User: What surface does this nanobody cover on its target, an NlpC/P60 domain-containing protein from Bacillaceae?

Target: MGGSTPAAFGGSGYLNYVFNNVGISIPRTISSIWNATKPVSTPQVGDIVFFNTSSGPSHAGIYLGNNQFIHSGSSTGVTISDMNVSSWTTRYIGARTAL

Starting nanobody: EVQLVESGGGLVQAGGSLGLSCSASGLIFSESIFGWYRQAPGKQREFVARILDTGTTTYADTVKGRFTISRDNAKNTVYLQMNSLKPEDTAVYYCSSLDSPGRSYWGQGTLVTVSS

Co-folded model of the target and the binder:
């Protein structure tokens, strides 16, 4: 593993850490990851789920199945959240694949 | 120059229906995501509905079952059908979009007044 120690991640930093560990290169920002990935109608395990938390694609996580995703919040660190919680449902803007 | 132009606002009695339209230009419509937000006097703008480029729809809990968002890619137009209107639905309704690169745009708004 050639990545840095994950003491604290921004949202895209965690995604980069995870994908680099499986040999997939992705851009460094949420908006550029959005632009470089392909939309999917129904997320599958390992797809990236995106949220509009400010202006456009501004937060993302990795879909784990069962409407759960793992992500890094600026104040919470790495955590698992439920997409059925209304604060995430109302911000959800789609799932995309890097593969 | 992306432009979003809302229309269809007006005065309607409680229990009535109203359809809003949003004409979009200057973006690739079929690849864009669209939404409706609303702002009542003295309140923050709040989410109403969103329709993704894939056709998936999402609604605020306060409008679920009463409002329907739809899109017509051939006409570059997004719609909000509002049924069973209540006085608390009174607001300026804004069309919003995310284009293919994820850039955000807003319309000027259309006023909906629901009288009791």
């Amino acid at each position: 593993m050639g990545g840095s120690t994950p003491a604290a991640f921004g949202g895209s930093g965690y995604l980069n850490y995870v994908f680099n560990n499986v040999g997939i290169s992705i851009p460094r920002t949420i908006s550029s990851i959005w632009n470089a990935t392909k939309p999917v109608s129904t997320p599958q395990v390992g797809d990236i789920v995106f949220f509009n938390t400010s202006s456009g694609p501004s937060h993302a996580g990795i879909y784990l199945g069962n409407n759960q995703f793992i992500h890094s919040g600026s104040s919470t660190g790495v955590t698992i959240s439920d997409m059925n919680v209304s604060s995430w449902t109302t911000r959800y803007i789609g799932a995309r694949t890097a593969l | 120059e992306v432009q979003l132009v809302e229309s269809g606002g007006g005065l309607v009695q409680a229990g009535g229906s109203l359809g809003l339209s949003c004409s979009a230009s200057g973006l690739i419509f079929s690849e864009s995501i669209f939404g409706w937000y609303r702002q009542a006097p003295g309140k923050q703008r709040e989410f109403v509905a969103r329709i993704l480029d894939t056709g998936t729809t999402t609604y605020a809990d306060t409008v679920k079952g009463r409002f329907t968002i739809s899109r017509d890619n051939a006409k570059n137009t997004v719609y909000l059908q509002m049924n069973s209107l209540k006085p608390e639905d009174t607001a300026v309704y804004y069309c919003s979009s995310l284009d293919s690169p994820g850039r955000s745009y807003w319309g000027q708004g259309t006023l909906v007044t629901v009288s009791s």

Expert: It covers a patch around target Trp34 and Ile93, bordered by Ser41, Gly56 and the stretch from Thr89 to Tyr92. All structures and outcomes here come from computation, with nothing measured in a lab. Numbering is sequential along each chain, not an antibody scheme.

On the binder, CDR1 Ile33 rests against target Trp34 and Ile93, and framework Phe47 against Thr90. In CDR2, Arg50 lies on target Ile93 and hydrogen-bonds to the Thr90 and Tyr92 backbones. Binder Leu52 meets target Tyr92 and Ile93, Thr54 meets Ser41, and Thr58 meets Thr89. In CDR3, Leu98 covers target Gly56 and Ile93, while the Ser100 backbone hydrogen-bonds to target Trp34.

User: What happens with Thr54Ser and Leu98Ile in the binder?

Expert: This variant comes out ahead in the prediction and becomes the incumbent, so both changes carry forward. Ser54 drops a methyl group but still meets target Ser41, and Ile98 covers target Gly56 and Ile93 as leucine did. Isoleucine's branching may fit better, but these unchanged partners don't explain the gain.

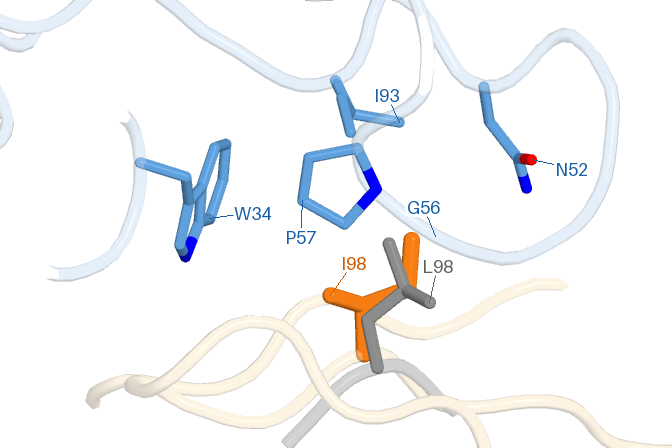
Leu98Ile near target Trp34, Gly56 and Ile93, with the old side chain gray, the new one orange and target residues blue. In every panel, a dashed line is a polar contact in that particular model; the description keeps to bonds found in a majority of the models.

User: From there, what about Arg50Leu, Pro101Leu and Ser104Val?

Expert: They underperform badly in silico, leaving no reliable bound pose. In the incumbent, Arg50 hydrogen-bonds to the backbone of target Thr90, and CDR3 Ser104 to that of Gly56. Hydrocarbon side chains can make neither bond, a plausible cost. Pro101, also in CDR3, only grazes target Ser31, Trp34 and Asn35.

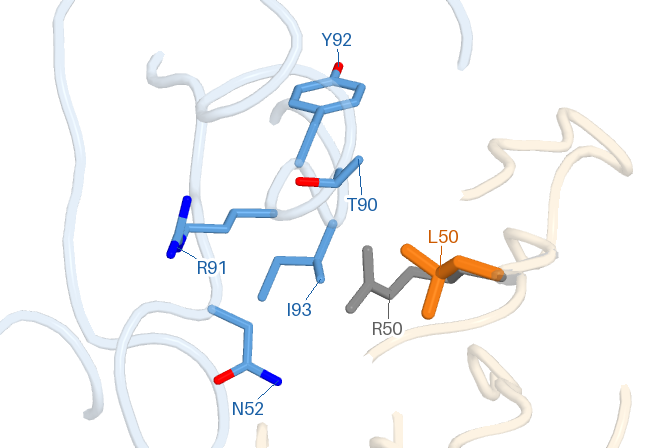
Arg50Leu, overlaid on the incumbent's pose, near target Thr90, Tyr92 and Ile93.

User: And Tyr59Trp with Ser104Leu?

Expert: The pair is predicted to impair binding. CDR2 Tyr59 has no steady partner, and tryptophan merely brushes target Thr90. Leu104 leans on target Ser55 instead of bonding to the Gly56 backbone, possibly a poor trade beside a polar loop.

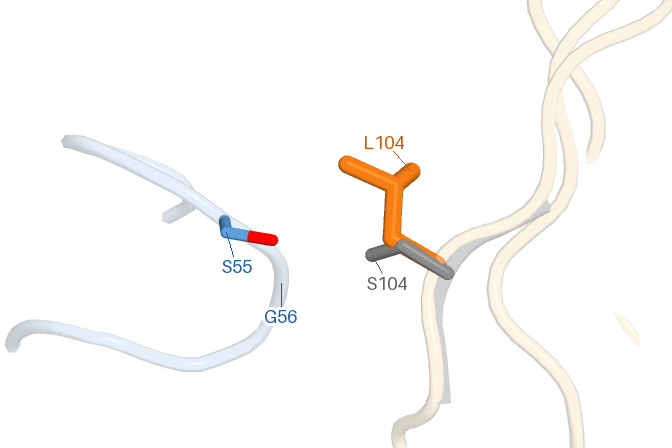
Ser104Leu beside target Ser55 and Gly56.

User: How do Thr58Asp, Ile98Ser and Ser104Gln fare?

Expert: They come out far behind in the prediction, without a dependable pose. Serine removes much of the nonpolar surface that Ile98 sets against target Gly56 and Ile93, aspartate brings charge beside target Thr89, and glutamine lengthens a short hydrogen-bonding side chain. Any of these could contribute.

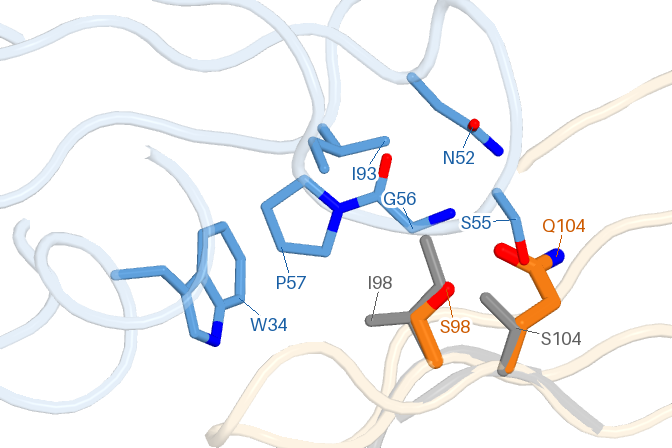
Ile98Ser and Ser104Gln, overlaid on the incumbent's pose, near target Ser55, Gly56 and Ile93.

User: What about Tyr59Leu, Gly102His and Ser104Tyr?

Expert: These are predicted to impair binding severely, and the binder's placement becomes uncertain. CDR3 Gly102 skims target Trp34, Gly56 and Pro57, with Ser104 bonded nearby. Two added rings may crowd that area, whereas Tyr59 has no steady contact to lose.

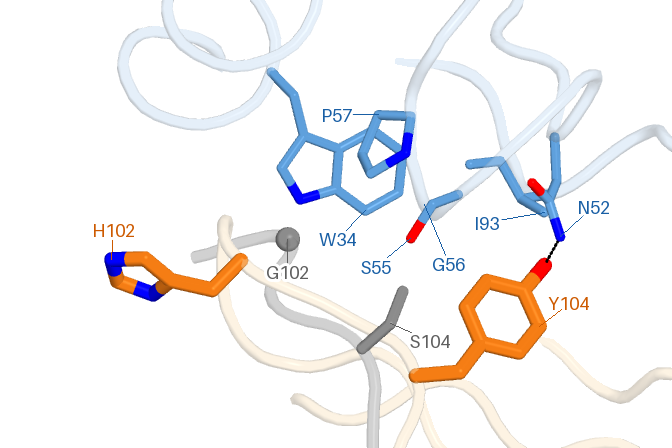
Ser104Tyr and Gly102His near target Trp34, Gly56 and Pro57.

User: What do Asp53Asn and Ser100Trp do?

Expert: The variant underperforms heavily in silico, with no trustworthy pose. CDR2 Asp53 only brushes target Pro39. Ser100 bonds to target Trp34 through its backbone, which tryptophan could do in principle, but the large ring may disturb the loop's fit.

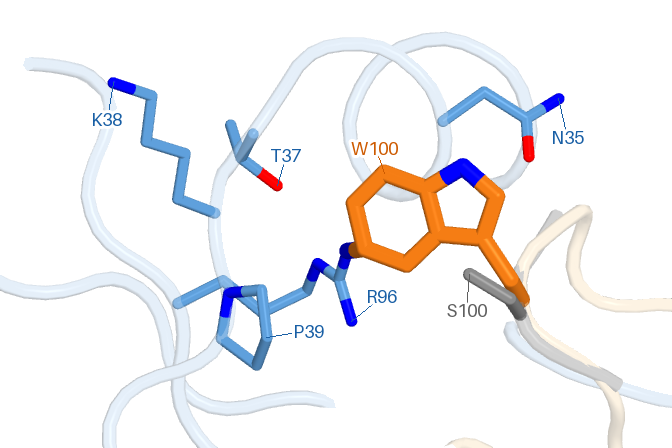
Ser100Trp near target Asn35, Pro39 and Arg96.

User: And Ser54Tyr, Ile98Lys and Pro101Phe?

Expert: That combination falls far behind in the prediction and yields no reliable complex. Lysine puts a charge where Ile98 meets the hydrophobic target Ile93, which is probably costly. The rings also add bulk where smaller residues meet target Ser41 and skim the Trp34 helix.

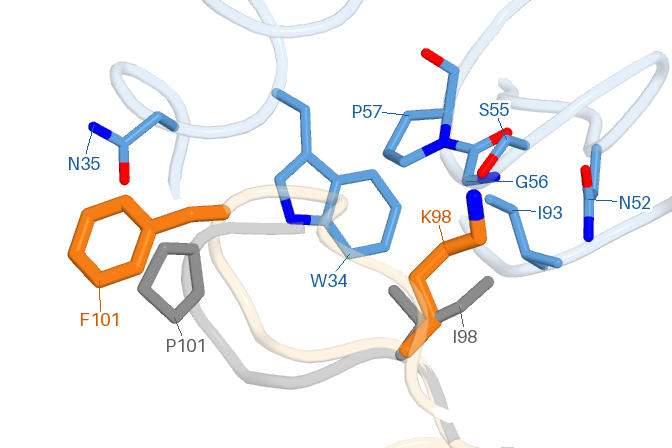
Pro101Phe and Ile98Lys, overlaid on the incumbent's pose, near target Trp34, Asn35 and Ile93.

User: How about Leu52Gln with Thr58His?

Expert: Together they are predicted to impair binding greatly. Leu52 sits against target Ile93, whereas Gln52 only grazes target Tyr92, Ile93 and Gly94. His58 meets target Tyr92 in place of Thr89. Looser hydrophobic contact at 52 is a likely cost, though the shift at 58 may matter too.

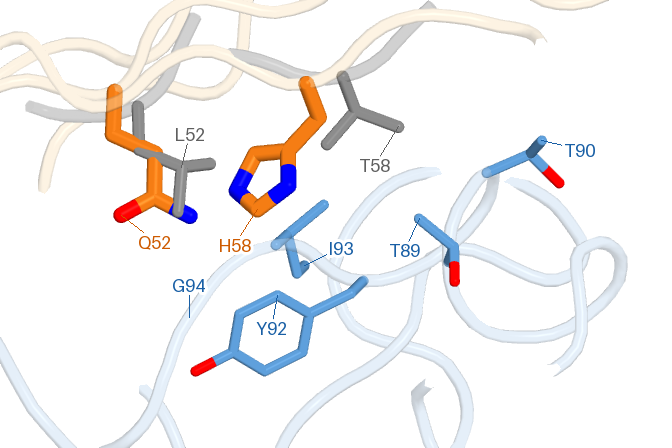
Leu52Gln and Thr58His near target Thr89, Tyr92 and Ile93.

User: What follows from Ile33Met, Arg50Leu and Ser104Thr?

Expert: The variant comes out far behind in the prediction, with no settled placement. Leucine again cannot supply arginine's bond to the target Thr90 backbone, and flexible methionine replaces the isoleucine against target Trp34 and Ile93. Threonine keeps a hydroxyl at 104. Arg50Leu is a repeat suspect, though never tested alone.

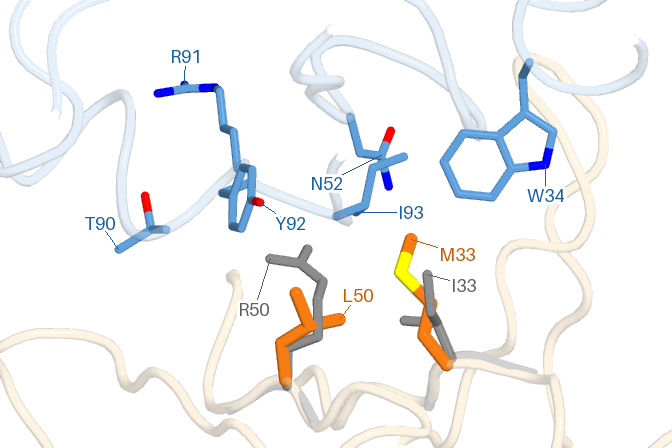
Arg50Leu and Ile33Met, overlaid on the incumbent's pose, near target Trp34, Thr90 and Ile93.

User: And Ile33Val, Thr58Asn and Ser104Ala?

Expert: They finish about level in the prediction, so the incumbent stays. Val33 loses target Trp34 and only brushes Ile93, while Asn58 keeps the contact with target Thr89. Ala104 gives up its hydrogen bond and skims target Ser55 and Gly56. That bond therefore looks dispensable, unless another change compensates, and size may matter more at 104.

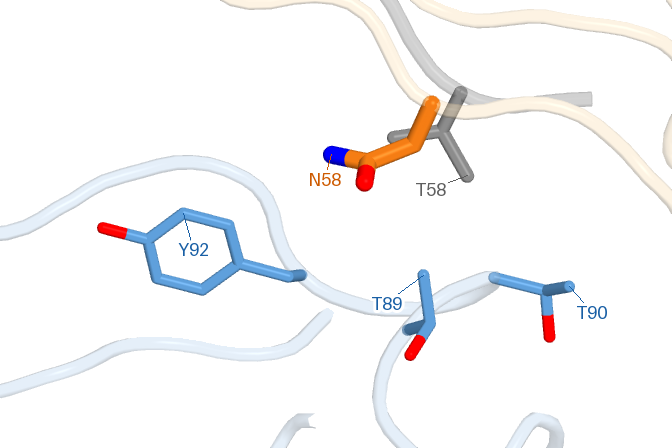
Thr58Asn near target Thr89, Thr90 and Tyr92.

User: What about Thr58Ile, Ile98Leu and Gly102Leu?

Expert: This set underperforms by a wide margin in silico and lacks a dependable pose. Position 58 loses its hydroxyl beside target Thr89, and 98 returns to a leucine that the starting complex accommodates. Replacing Gly102 may crowd target Trp34 and Pro57 or restrict how CDR3 bends.

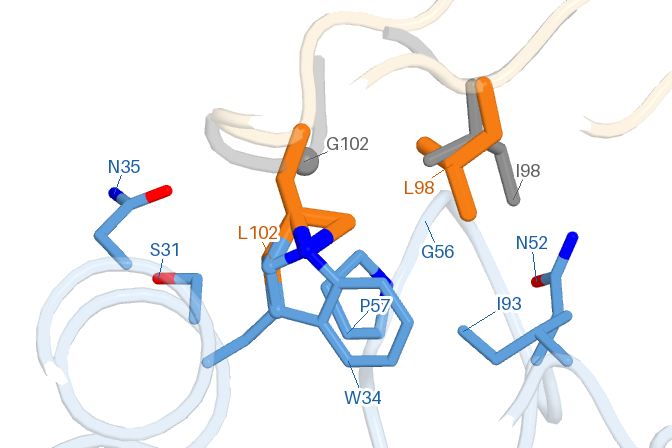
Ile98Leu and Gly102Leu near target Trp34, Pro57 and Ile93.

User: How do Pro101Ala and Ser104Tyr compare?

Expert: They trail far behind the incumbent in the prediction, with the pose uncertain. Tyrosine may be too large for serine's place by target Gly56. Pro101 touches the target's Trp34 helix only lightly, but its ring could help hold CDR3 in shape.

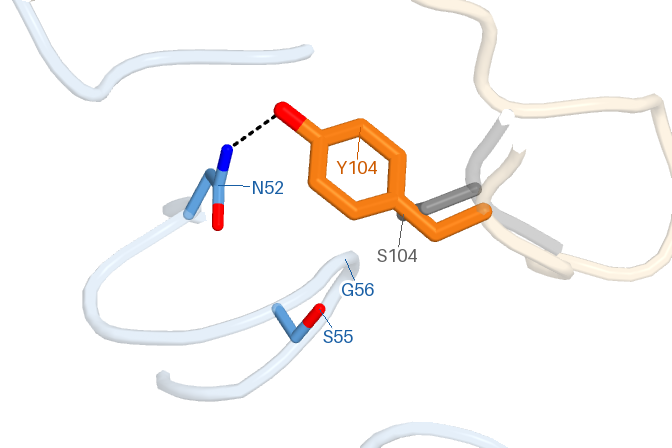
Ser104Tyr near target Asn52, Ser55 and Gly56.

User: And Ile33Leu with Asp99Trp?

Expert: Binding is predicted to be sharply impaired, and no reliable pose emerges. Leucine alters the shape presented to target Trp34 and Ile93. CDR3 Asp99 only grazes target Trp34, so lost contact there explains little, although tryptophan's bulk could distort the loop.

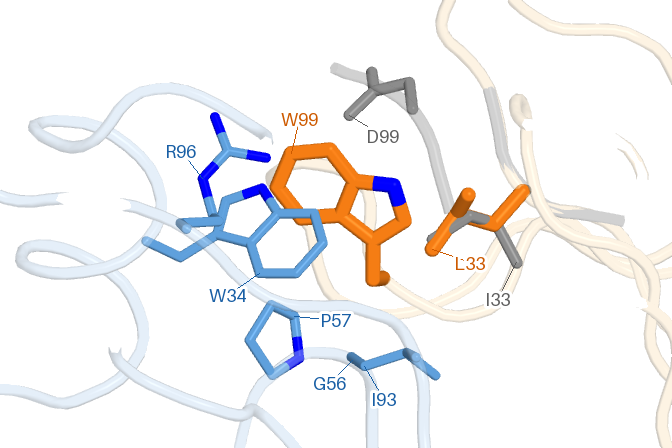
Ile33Leu and Asp99Trp, overlaid on the incumbent's pose, near target Trp34 and Ile93.

User: What happens with Leu52Tyr and Ser54Gly?

Expert: The pair underperforms severely in silico and cannot be placed with confidence. Tyrosine may not fit where leucine meets target Ile93. Glycine removes the side chain next to target Ser41 and could loosen the CDR2 turn.

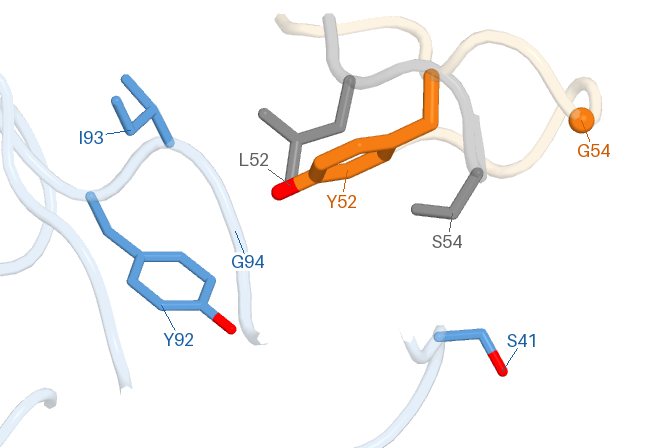
Leu52Tyr and Ser54Gly near target Ser41, Tyr92 and Ile93.

User: What about Thr58Gln, Ile98Leu and Gly102Ile?

Expert: The prediction puts them far behind, with no trustworthy pose. Glutamine lengthens the side chain at target Thr89, and bulk again replaces the glycine near target Trp34 and Pro57. Crowding is plausible, but its effect can't be separated from the other changes.

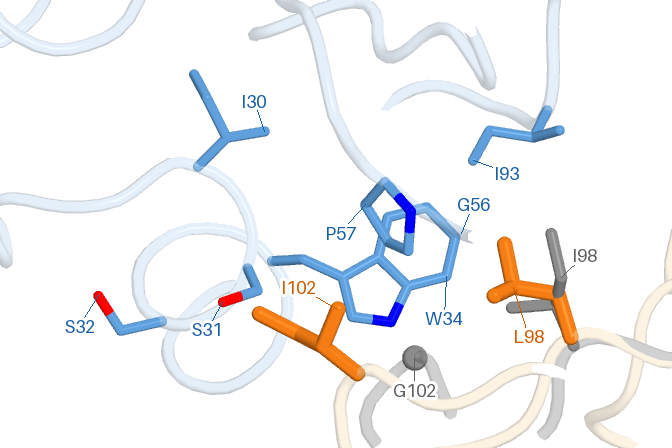
Gly102Ile and Ile98Leu, overlaid on the incumbent's pose, near target Ser31, Trp34 and Pro57.

User: And Leu52Phe, Tyr59Leu and Pro101Thr?

Expert: They are predicted to impair binding greatly. Phe52 reaches target Tyr92 as well as Ile93, but binder Ser54 loses target Ser41, perhaps because the ring displaces CDR2. Position 59 still has no steady partner, and Thr101 skims the same helix as proline. These modest shifts don't fully explain so large a drop.

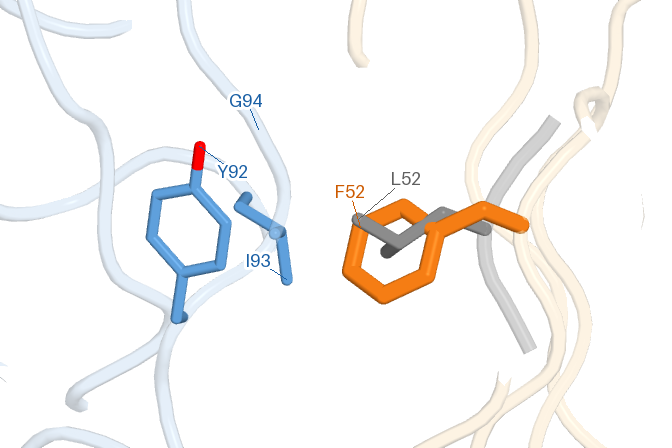
Leu52Phe near target Tyr92, Ile93 and Gly94.

User: How do Leu52Val and Gly102Val fare?

Expert: They underperform badly in silico, leaving the pose unresolved. The shorter Val52 may reach target Ile93 less well, while even valine could be too much at 102, close to target Trp34, Gly56 and Pro57.

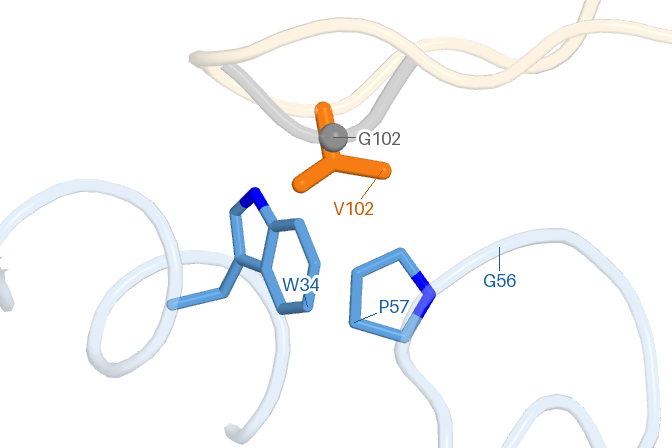
Gly102Val, overlaid on the incumbent's pose, near target Trp34, Gly56 and Pro57.

User: What about Ile33Val, Leu52Ile and Asp53Tyr?

Expert: This variant outperforms the incumbent in silico and replaces it. Where Asp53 only brushes target Pro39, Tyr53 lies against target Trp34, Pro39 and Gly94 and hydrogen-bonds to the Ala95 backbone. Ile52 meets target Tyr92 as well as Ile93, and binder Ile98 gains target Trp34 and Pro57. Val33 keeps target Ile93 but loses Trp34. Tyrosine's ring and hydroxyl seem well suited to a nonpolar patch with exposed backbone, though the three changes share the credit.

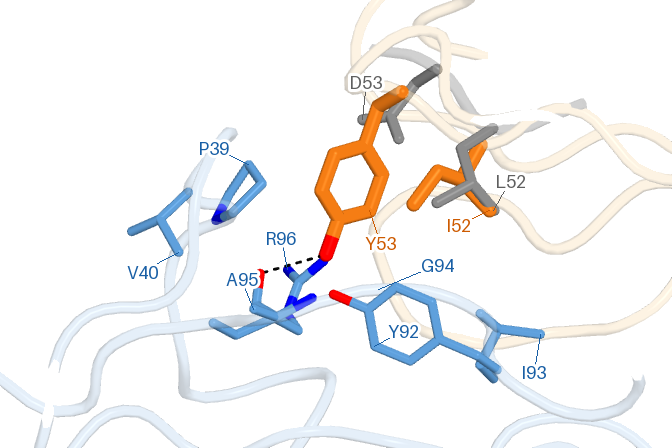
Asp53Tyr and Leu52Ile near target Pro39, Tyr92, Ile93, Gly94 and Ala95.

User: Which design is best overall?

Expert: The one carrying Ile33Val, Leu52Ile, Asp53Tyr, Thr54Ser and Leu98Ile. It comes out far ahead of the start in the prediction, with moderate confidence in its modelled interface.

Its sequence: EVQLVESGGGLVQAGGSLGLSCSASGLIFSESVFGWYRQAPGKQREFVARIIYSGTTTYADTVKGRFTISRDNAKNTVYLQMNSLKPEDTAVYYCSSIDSPGRSYWGQGTLVTVSS

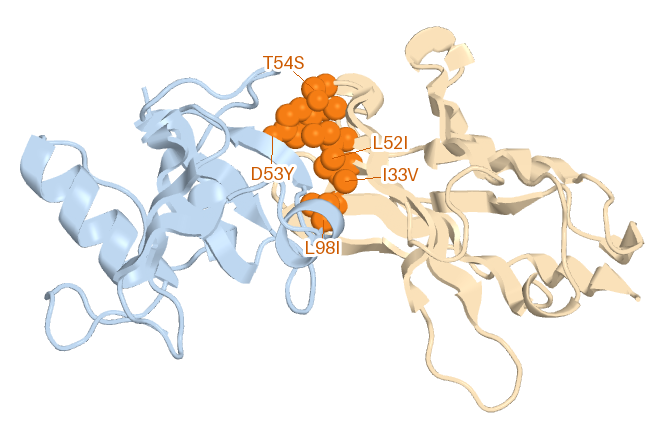
The whole final complex, with the target pale blue, the binder pale orange and side chains that differ from the start as orange spheres.

User: So what does this target want from a binder?

Expert: The predictions favor branched hydrophobic side chains around target Ile93, supplied by binder Val33, Ile52 and Ile98. They also favor a tyrosine at 53, spanning target Trp34, Pro39 and Gly94 and bonding to the Ala95 backbone. Around this core, binder Arg50 bonds to the target Thr90 backbone, and the Ser100 backbone to target Trp34. Small polar residues suit the rim, with Ser54 on target Ser41 and Thr58 on target Thr89 and Thr90, while binder Glu31 rests on target Pro39.

They disfavor variants that remove Arg50, put polar or charged residues at 98, or place glutamine or an aromatic ring at 52. Variants that replace Pro101 or Gly102, or add bulk at 99, 100 or 104, also fall behind. Because the changes always come in groups, these preferences are inferences, but the pattern points to a compact CDR3 and a close hydrophobic fit around target Ile93, with room for a ring beside target Pro39.